Interviewer: The target is a MerR family transcriptional regulator from Bacillus.

Target sequence: MKEELTTGRVAKMMGISVRTLRYYDQIGLLKPSTTLSNGRRQYSKEDMLELEKIMILKSAQFSLEHIKTLRYQLDTINIIEMHKRRLNSEIEQLTKSLQHTNTLLNMYQIEGSLS

Starting minibinder sequence: MEAEARLESLIDYLEEEARIMKREDATREEIERNVRQFRGALEHIIAELGGDEALARRFREAFDRIEAEMFQ

The predicted pose of the binder on its target:
């Protein structure tokens, strides 16, 4: 028996709505690997990887129409490498912002104690 | 002009990706893979322009400029 996930479980794990997953199925962007006789959708590990790629491209502000094109032109390794680089860049910027904030806090704490 | 707008977005995305790859010291192999695959996406969308060669040239030239900067 393959390990497959229900729509509700996938939605919770990925932080998206069940409605979004059903919409992706309706427009052909992501189809579950199995639909049971009672109509329940089941997603495979391969479907989950595809969903992650879609979500990465959405986070880069691509429309769903762009994503339909780009997922065939960009391989999985490139998409993941791009995402990793973007995350590292964001961490660096947030780290610099936090350092600046701490400097400001220290300045105003020192100024306050001198009054 | 959906295809033109998609090309503009692709060029904007590539410009941002170029800056990130430079900042994060991407390897030459990573840059070459990225450029090859994004050029494939560019040409796929250009095919939707219906033979507007002036517009296709504009976007290819924009892409070529960004690619040159990635390797300089």
């Amino acid at each position: 028996m393959k390990e497959e996930l229900t729509t509700g479980r996938v939605a919770k794990m990925m932080g998206i709505s069940v409605r979004t997953l059903r919409y992706y199925d309706q427009i052909g962007l992501l189809k579950p690997s199995t639909t049971l006789s009672n109509g329940r959708r089941q997603y495979s590990k391969e479907d989950m990887l595809e969903l992650e790629k879609i979500m990465i491209l959405k986070s880069a502000q691509f429309s769903l129409e762009h994503i339909k094109t780009l997922r065939y032109q960009l391989d999985t390794i490139n998409i993941i490498e791009m995402h990793k680089r973007r995350l590292n860049s964001e961490i660096e910027q947030l780290t610099k912002s936090l350092q600046h904030t701490n400097t400001l806090l220290n300045m105003y704490q020192i100024e306050g104690s001198l009054s | 002009m959906e295809a033109e707008a998609r090309l503009e977005s692709l060029i904007d995305y590539l410009e941002e990706e170029a800056r990130i790859m430079k900042r994060e010291d991407a390897t030459r192999e990573e840059i070459e893979r990225n450029v090859r695959q994004f050029r494939g996406a560019l040409e796929h969308i250009i095919a939707e322009l219906g033979g507007d060669e002036a517009l296709a040239r504009r976007f290819r030239e924009a892409f070529d400029r960004i690619e040159a900067e990635m390797f300089q």

Designer: Every structure and binding effect here is computed rather than measured.

Interviewer: Take N34H+Q37Y. Binder N34 grazes target N78, M82 and R85, while Q37 rests on L74 and hydrogen-bonds to D75 and N78. Would this mature affinity?

Designer: No, predicted affinity erodes, and the starting design remains the template. The variant has no reliable pose. Rings may fit poorly where the amides sat, but the substitutions can't be judged separately.

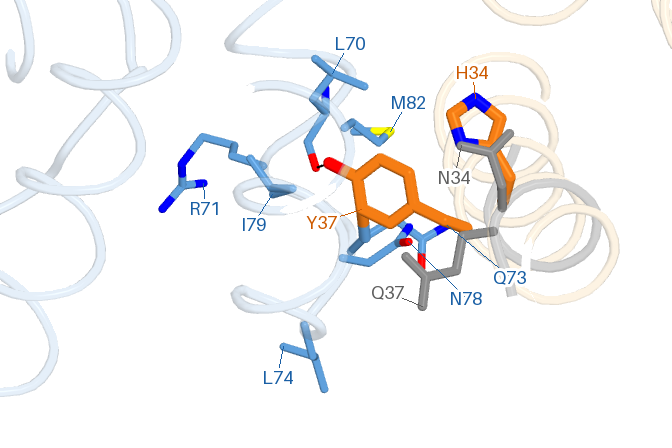
N34H+Q37Y near target L74, N78 and M82, with old side chains gray, new ones orange and target residues blue. The close-ups each come from a single predicted structure, whose polar contacts are dashed; some don't hold up in repeat predictions, and the text doesn't count them.

Interviewer: In R6I+E17I+E24Q, binder R6 touches target H66 and hydrogen-bonds to T69. E17 lies on M82 and forms salt bridges with R85 and R86. E24 meets R85, N88 and S89, near the like-charged E92. Does this improve or spoil binding?

Designer: It greatly improves predicted binding and becomes the template. I6 packs against target H66, T69 and L70, and I17 against M82 and R86. Q24 hydrogen-bonds to R85's side chain and backbone, and binder E16 now pairs with R86. More nonpolar contact and less repulsion from E92 probably help, though no substitution can claim the gain alone.

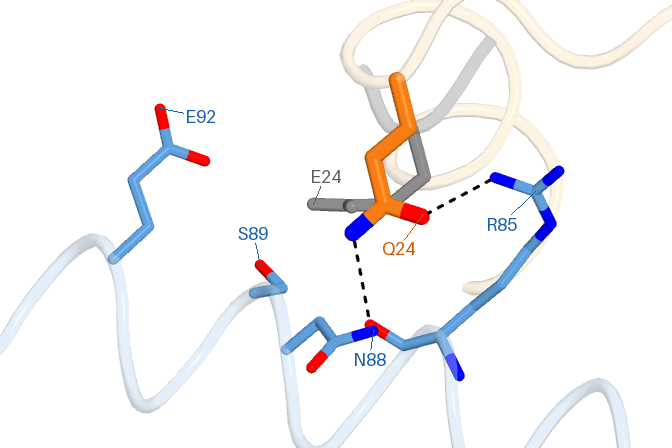
E24Q beside target R85, N88, S89 and E92.

Interviewer: With R23Q+F38V, binder R23 only skims target E92 and Q93, and F38 sits against L74. Does binding rise, fall or hold?

Designer: It falls sharply in the prediction, with no dependable pose. Valine may be too short to fill the space the ring occupied, and glutamine gives up a positive charge near E92.

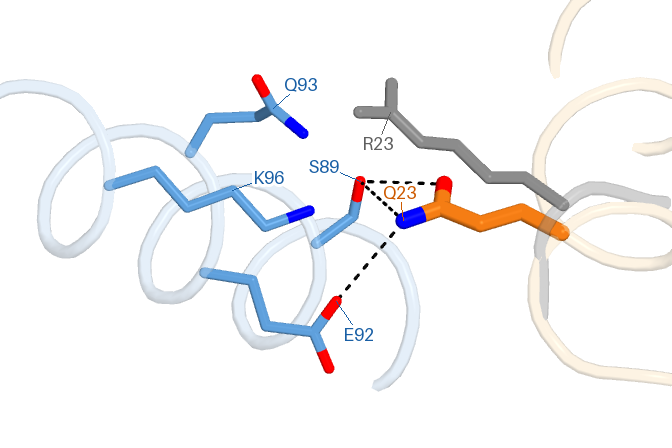
R23Q near target S89, E92, Q93 and K96.

Interviewer: Binder E16 forms a salt bridge with target R86, and E30 forms one with R85 while touching M82. Does E16Q+E30R do anything to binding?

Designer: Yes, it is expected to weaken it severely, and the complex is no longer well defined. The likely cause is charge: both acids facing these arginines disappear, and a positive side chain arrives by R85.

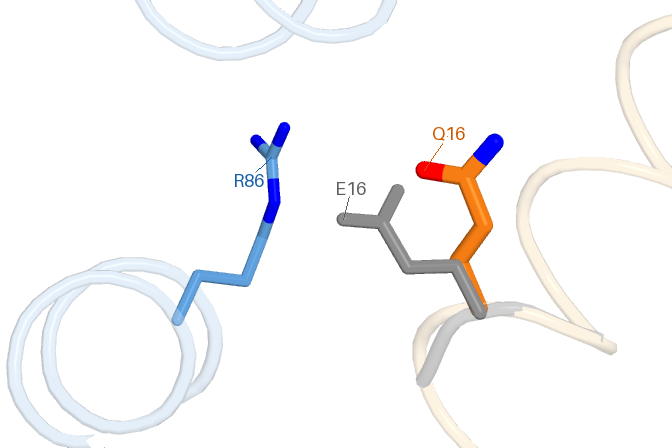
E16Q and target R86, with the variant laid onto the template's pose.

Interviewer: Binder S9 touches target F62, and Y13 lies against A60 and F62. Does S9L+Y13W compromise recognition?

Designer: Yes, predicted recognition suffers badly, and no convincing pose emerges. These positions sit a helical turn apart, so enlarging both may crowd the surface around F62.

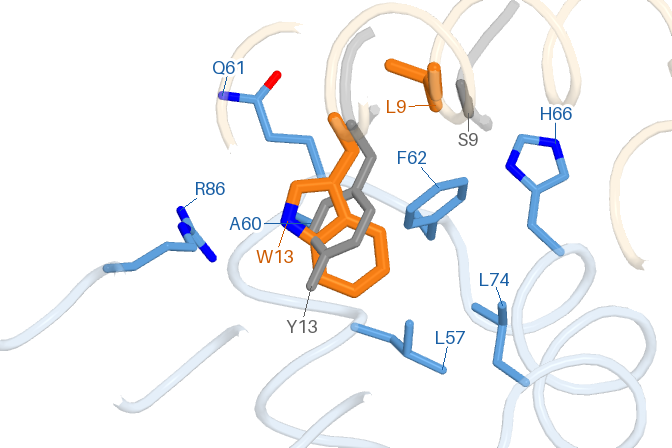
S9L+Y13W near target L57, A60 and F62.

Interviewer: Now Q24Y+F38V. Binder Q24 hydrogen-bonds to target R85, and F38 contacts L74. Is that an affinity-maturing change?

Designer: No, computed affinity drops steeply and the pose is uncertain. Tyrosine probably can't reproduce the amide's bonds to R85. F38V has now appeared in two heavy losses, which makes it suspect, although it has company both times.

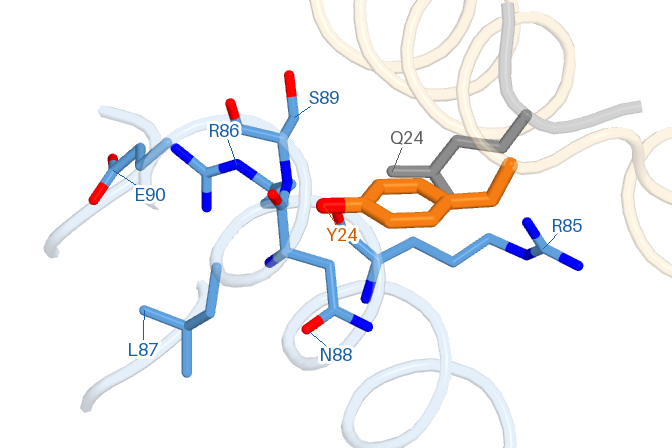
Q24Y near target R85, N88 and S89, with the variant laid onto the template's pose.

Interviewer: In E16K+A26L, binder E16 pairs with target R86, and A26, in a loop, just brushes R85. Does binding tend to get better or worse?

Designer: Much worse, as modelled. L26 does pack against R85, but K16 finds no lasting partner. Binder I20 also loses target S89, and N34 loses M82. Replacing an attractive charge with a repulsive one near R86 plausibly outweighs the added contact.

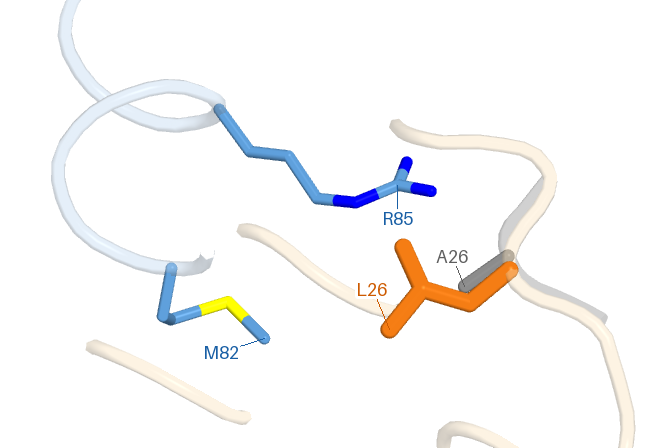
A26L beside target M82 and R85.

Interviewer: Binder A5 hardly reaches target H66, and L10 rests on F62. Does A5R+L10R raise, lower or preserve binding?

Designer: It lowers predicted binding a great deal, leaving no trustworthy pose. Arginine at position 10 would bring charge into a nonpolar patch, which seems the likelier problem, though A5R may contribute.

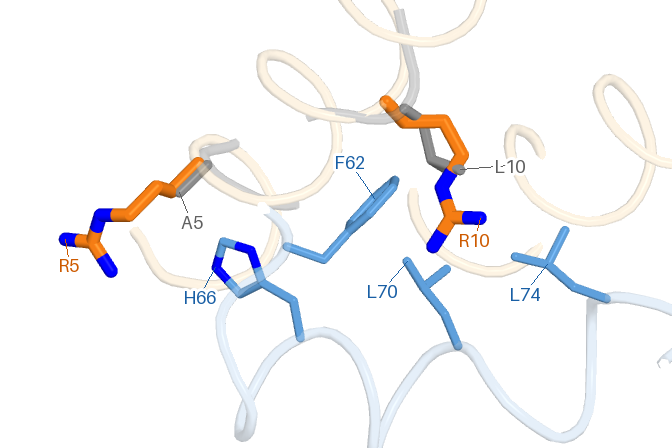
A5R+L10R near target F62, H66, L70 and L74, with the variant laid onto the template's pose.

Interviewer: Binder N34 hydrogen-bonds to target N78 and touches M82, while A41 lightly meets L70, Q73 and L74. Does N34V+A41S have any effect?

Designer: Yes, modelled binding is far weaker, with no settled pose. Valine can't make that hydrogen bond, and serine puts a hydroxyl near two leucines. This pair doesn't show which matters.

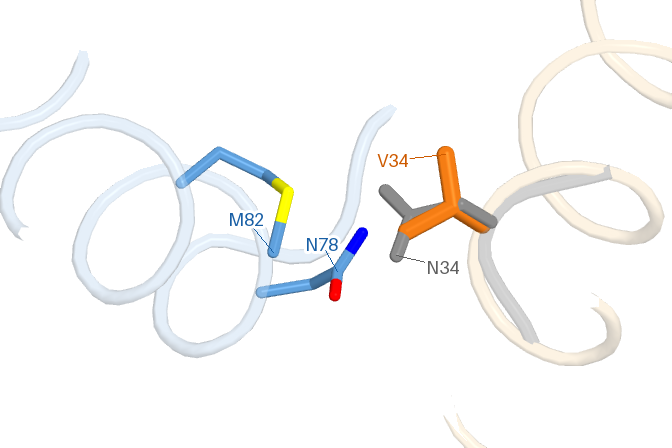
N34V near target N78 and M82, with the variant laid onto the template's pose.

Interviewer: For A5S+Y13F, binder A5 is at the edge of target H66, and Y13 packs against A60 and F62. Is recognition compromised?

Designer: No, predicted recognition improves, and this becomes the template. S5 hydrogen-bonds to H66, while F13 keeps A60 and F62 and adds R86. A ring without a hydroxyl may suit this largely nonpolar site, but the new serine bond could equally explain the gain.

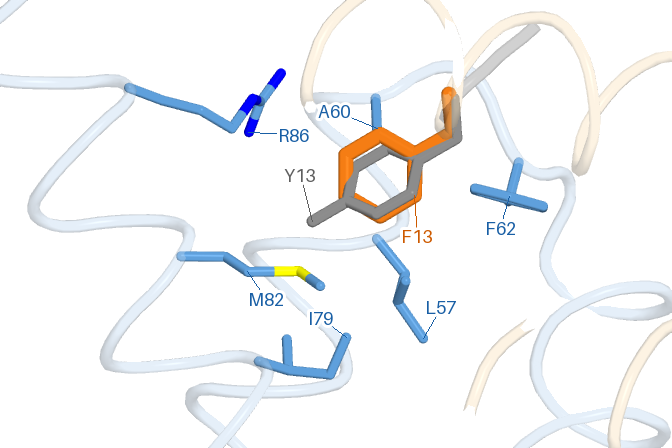
Y13F among target L57, A60, F62, M82 and R86.

Interviewer: Binder Q37 lies on target L74 and D75, hydrogen-bonding to the D75 backbone, and F38 now sits on M82. Would Q37L+F38Y mature affinity?

Designer: No, affinity is predicted to decline. L37 touches D75 and N78, while Y38 meets L74 and hydrogen-bonds to N78. Leucine can't keep the backbone bond, however, and binder R33 loses its bond to N78. The new contacts apparently fail to compensate.

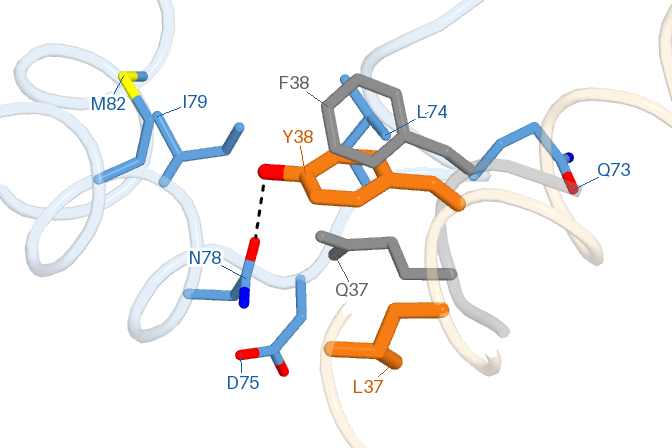
Q37L+F38Y near target L74, D75, N78 and M82.

Interviewer: Binder S5 hydrogen-bonds to target H66, and E30 makes a salt bridge with R85. Does S5A+E30Y help or harm binding?

Designer: It harms predicted binding severely, and the binder can't be placed reliably. Alanine at position 5 worked in earlier templates, so I suspect the lost acid more, which also fits the variant containing E30R.

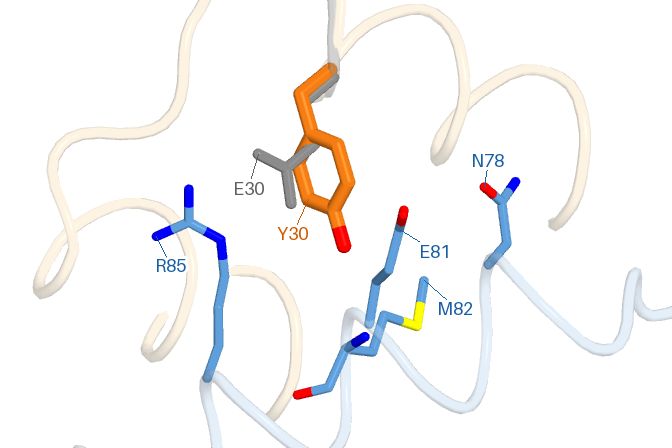
E30Y near target E81, M82 and R85, with the variant laid onto the template's pose.

Interviewer: E16Y+Q37Y replaces the binder's salt bridge partner for target R86 and its hydrogen-bond partner for the D75 backbone. Which way does binding move, if at all?

Designer: Far down, by the prediction. Y16 lies against R86 and Y37 against D75 and N78, but neither polar interaction survives, and binder F13 loses R86. Mere contact seems a poor replacement for matched charge or hydrogen bonding here.

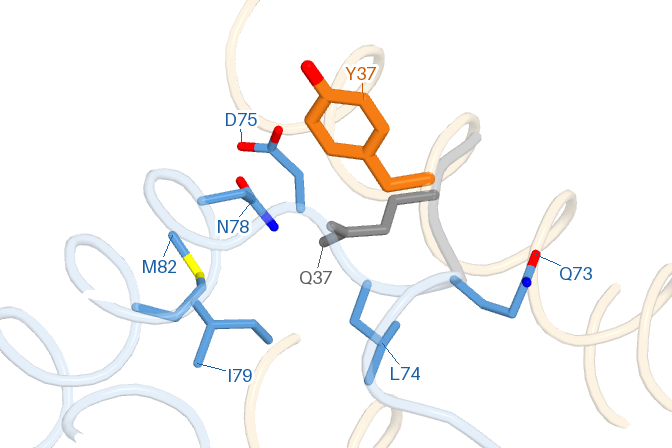
Q37Y beside target L74, D75 and N78.

Interviewer: Binder Q24 bonds to target R85, and Q37 to the backbone of D75. Does Q24E+Q37R make any difference?

Designer: Yes, expected binding weakens drastically, with no credible pose. Pairing opposite charges sounds attractive, but glutamate restores the possible repulsion from target E92 and can't donate a hydrogen bond. Arginine may be too long for the spot by D75.

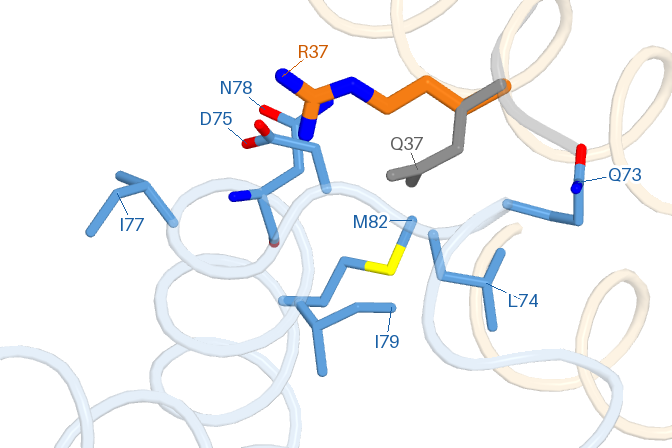
Q37R near target L74, D75 and N78, with the variant laid onto the template's pose.

Interviewer: In I20M+Q37A, binder I20 covers target R85, R86 and S89, and Q37 holds L74 and D75. Does recognition suffer?

Designer: Yes, heavily, in the model. M20 keeps R86 and S89 but leaves R85, and A37 touches only N78. Binder F13, A41 and H44 gain contacts, yet these probably can't offset the lost D75 bond and reduced packing on R85.

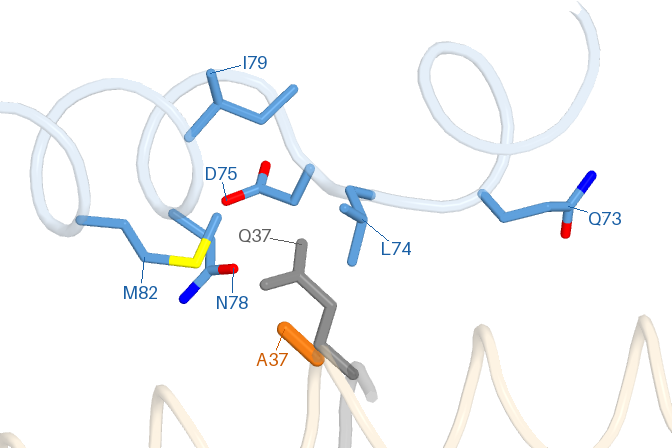
Q37A near target L74, D75 and N78.

Interviewer: Consider F13Y+E16K+Q24K. Binder F13 touches target A60, F62 and R86, E16 pairs with R86, and Q24 bonds to R85. Does affinity mature?

Designer: No, predicted affinity erodes greatly. Y13 contacts L57, A60, F62 and I79, and K24 forms a salt bridge with E92. But K16 only grazes A60, and binder I17 loses R86. Tyrosine 13 served in earlier templates, so letting go of R85 and R86 is the likelier cause.

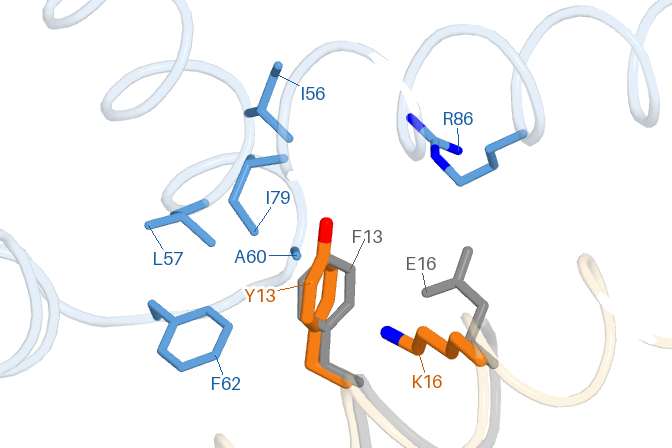
F13Y+E16K near target L57, A60, F62, I79 and R86.

Interviewer: Binder N34 now rests on target M82, and H44 on Q73. Does N34V+H44Y improve or spoil binding?

Designer: It improves predicted binding and becomes the template. V34 and Y44 keep the same partners, while binder F13 adds L57 and M82. Valine may suit the methionine, and tyrosine offers Q73 a broader face, but the contacts don't fully explain the gain. Valine is evidently acceptable here, so its earlier loss may reflect A41S or the different template. Binder L10 loses F62 and L70, as it does in several weaker variants, so that loss is a poor guide.

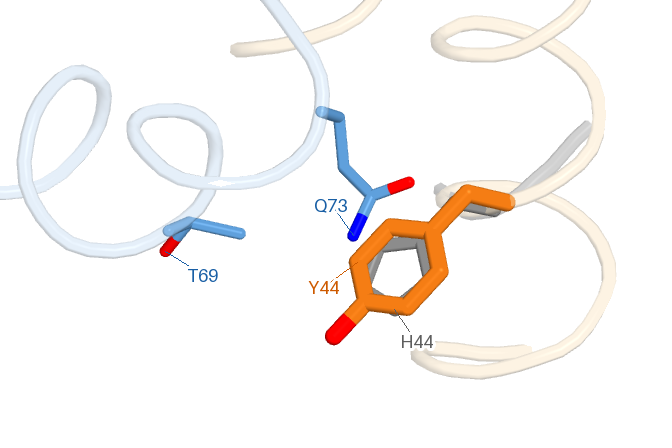
H44Y beside target T69 and Q73.

Interviewer: Which design is best overall?

Designer: That one, carrying A5S+R6I+Y13F+E17I+E24Q+N34V+H44Y. It is predicted to bind far better than the start, with a confidently modelled interface.

Final sequence: MEAESILESLIDFLEEIARIMKRQDATREEIERVVRQFRGALEYIIAELGGDEALARRFREAFDRIEAEMFQ

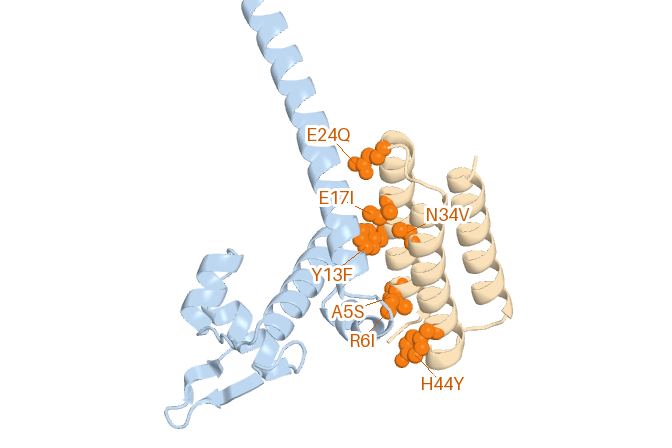
The whole final complex, with the target pale blue, the binder pale orange and side chains that differ from the start as orange spheres.

Interviewer: What does this target want from a binder?

Designer: The predictions favor nonpolar packing bordered by well-matched polar groups, though the substitutions always come in combinations, so individual roles are inferred. On the binder's first helix, I6 covers target H66, T69 and L70, F13 fills the site around L57, A60 and F62, and I17 and I20 lie across the stretch from M82 to S89. On the second, V34 and F38 meet M82, and Y44 meets Q73.

Among polar positions, the predictions favor acids at binder 16 and 30 for target R86 and R85, glutamines at 24 and 37 for R85 and the D75 backbone, and serine at 5 for H66. They disfavor removing or reversing those acids, replacing those glutamines, shrinking F38, enlarging positions 9 and 13 together, and putting charge or a hydroxyl into the nonpolar surroundings of positions 10 and 41.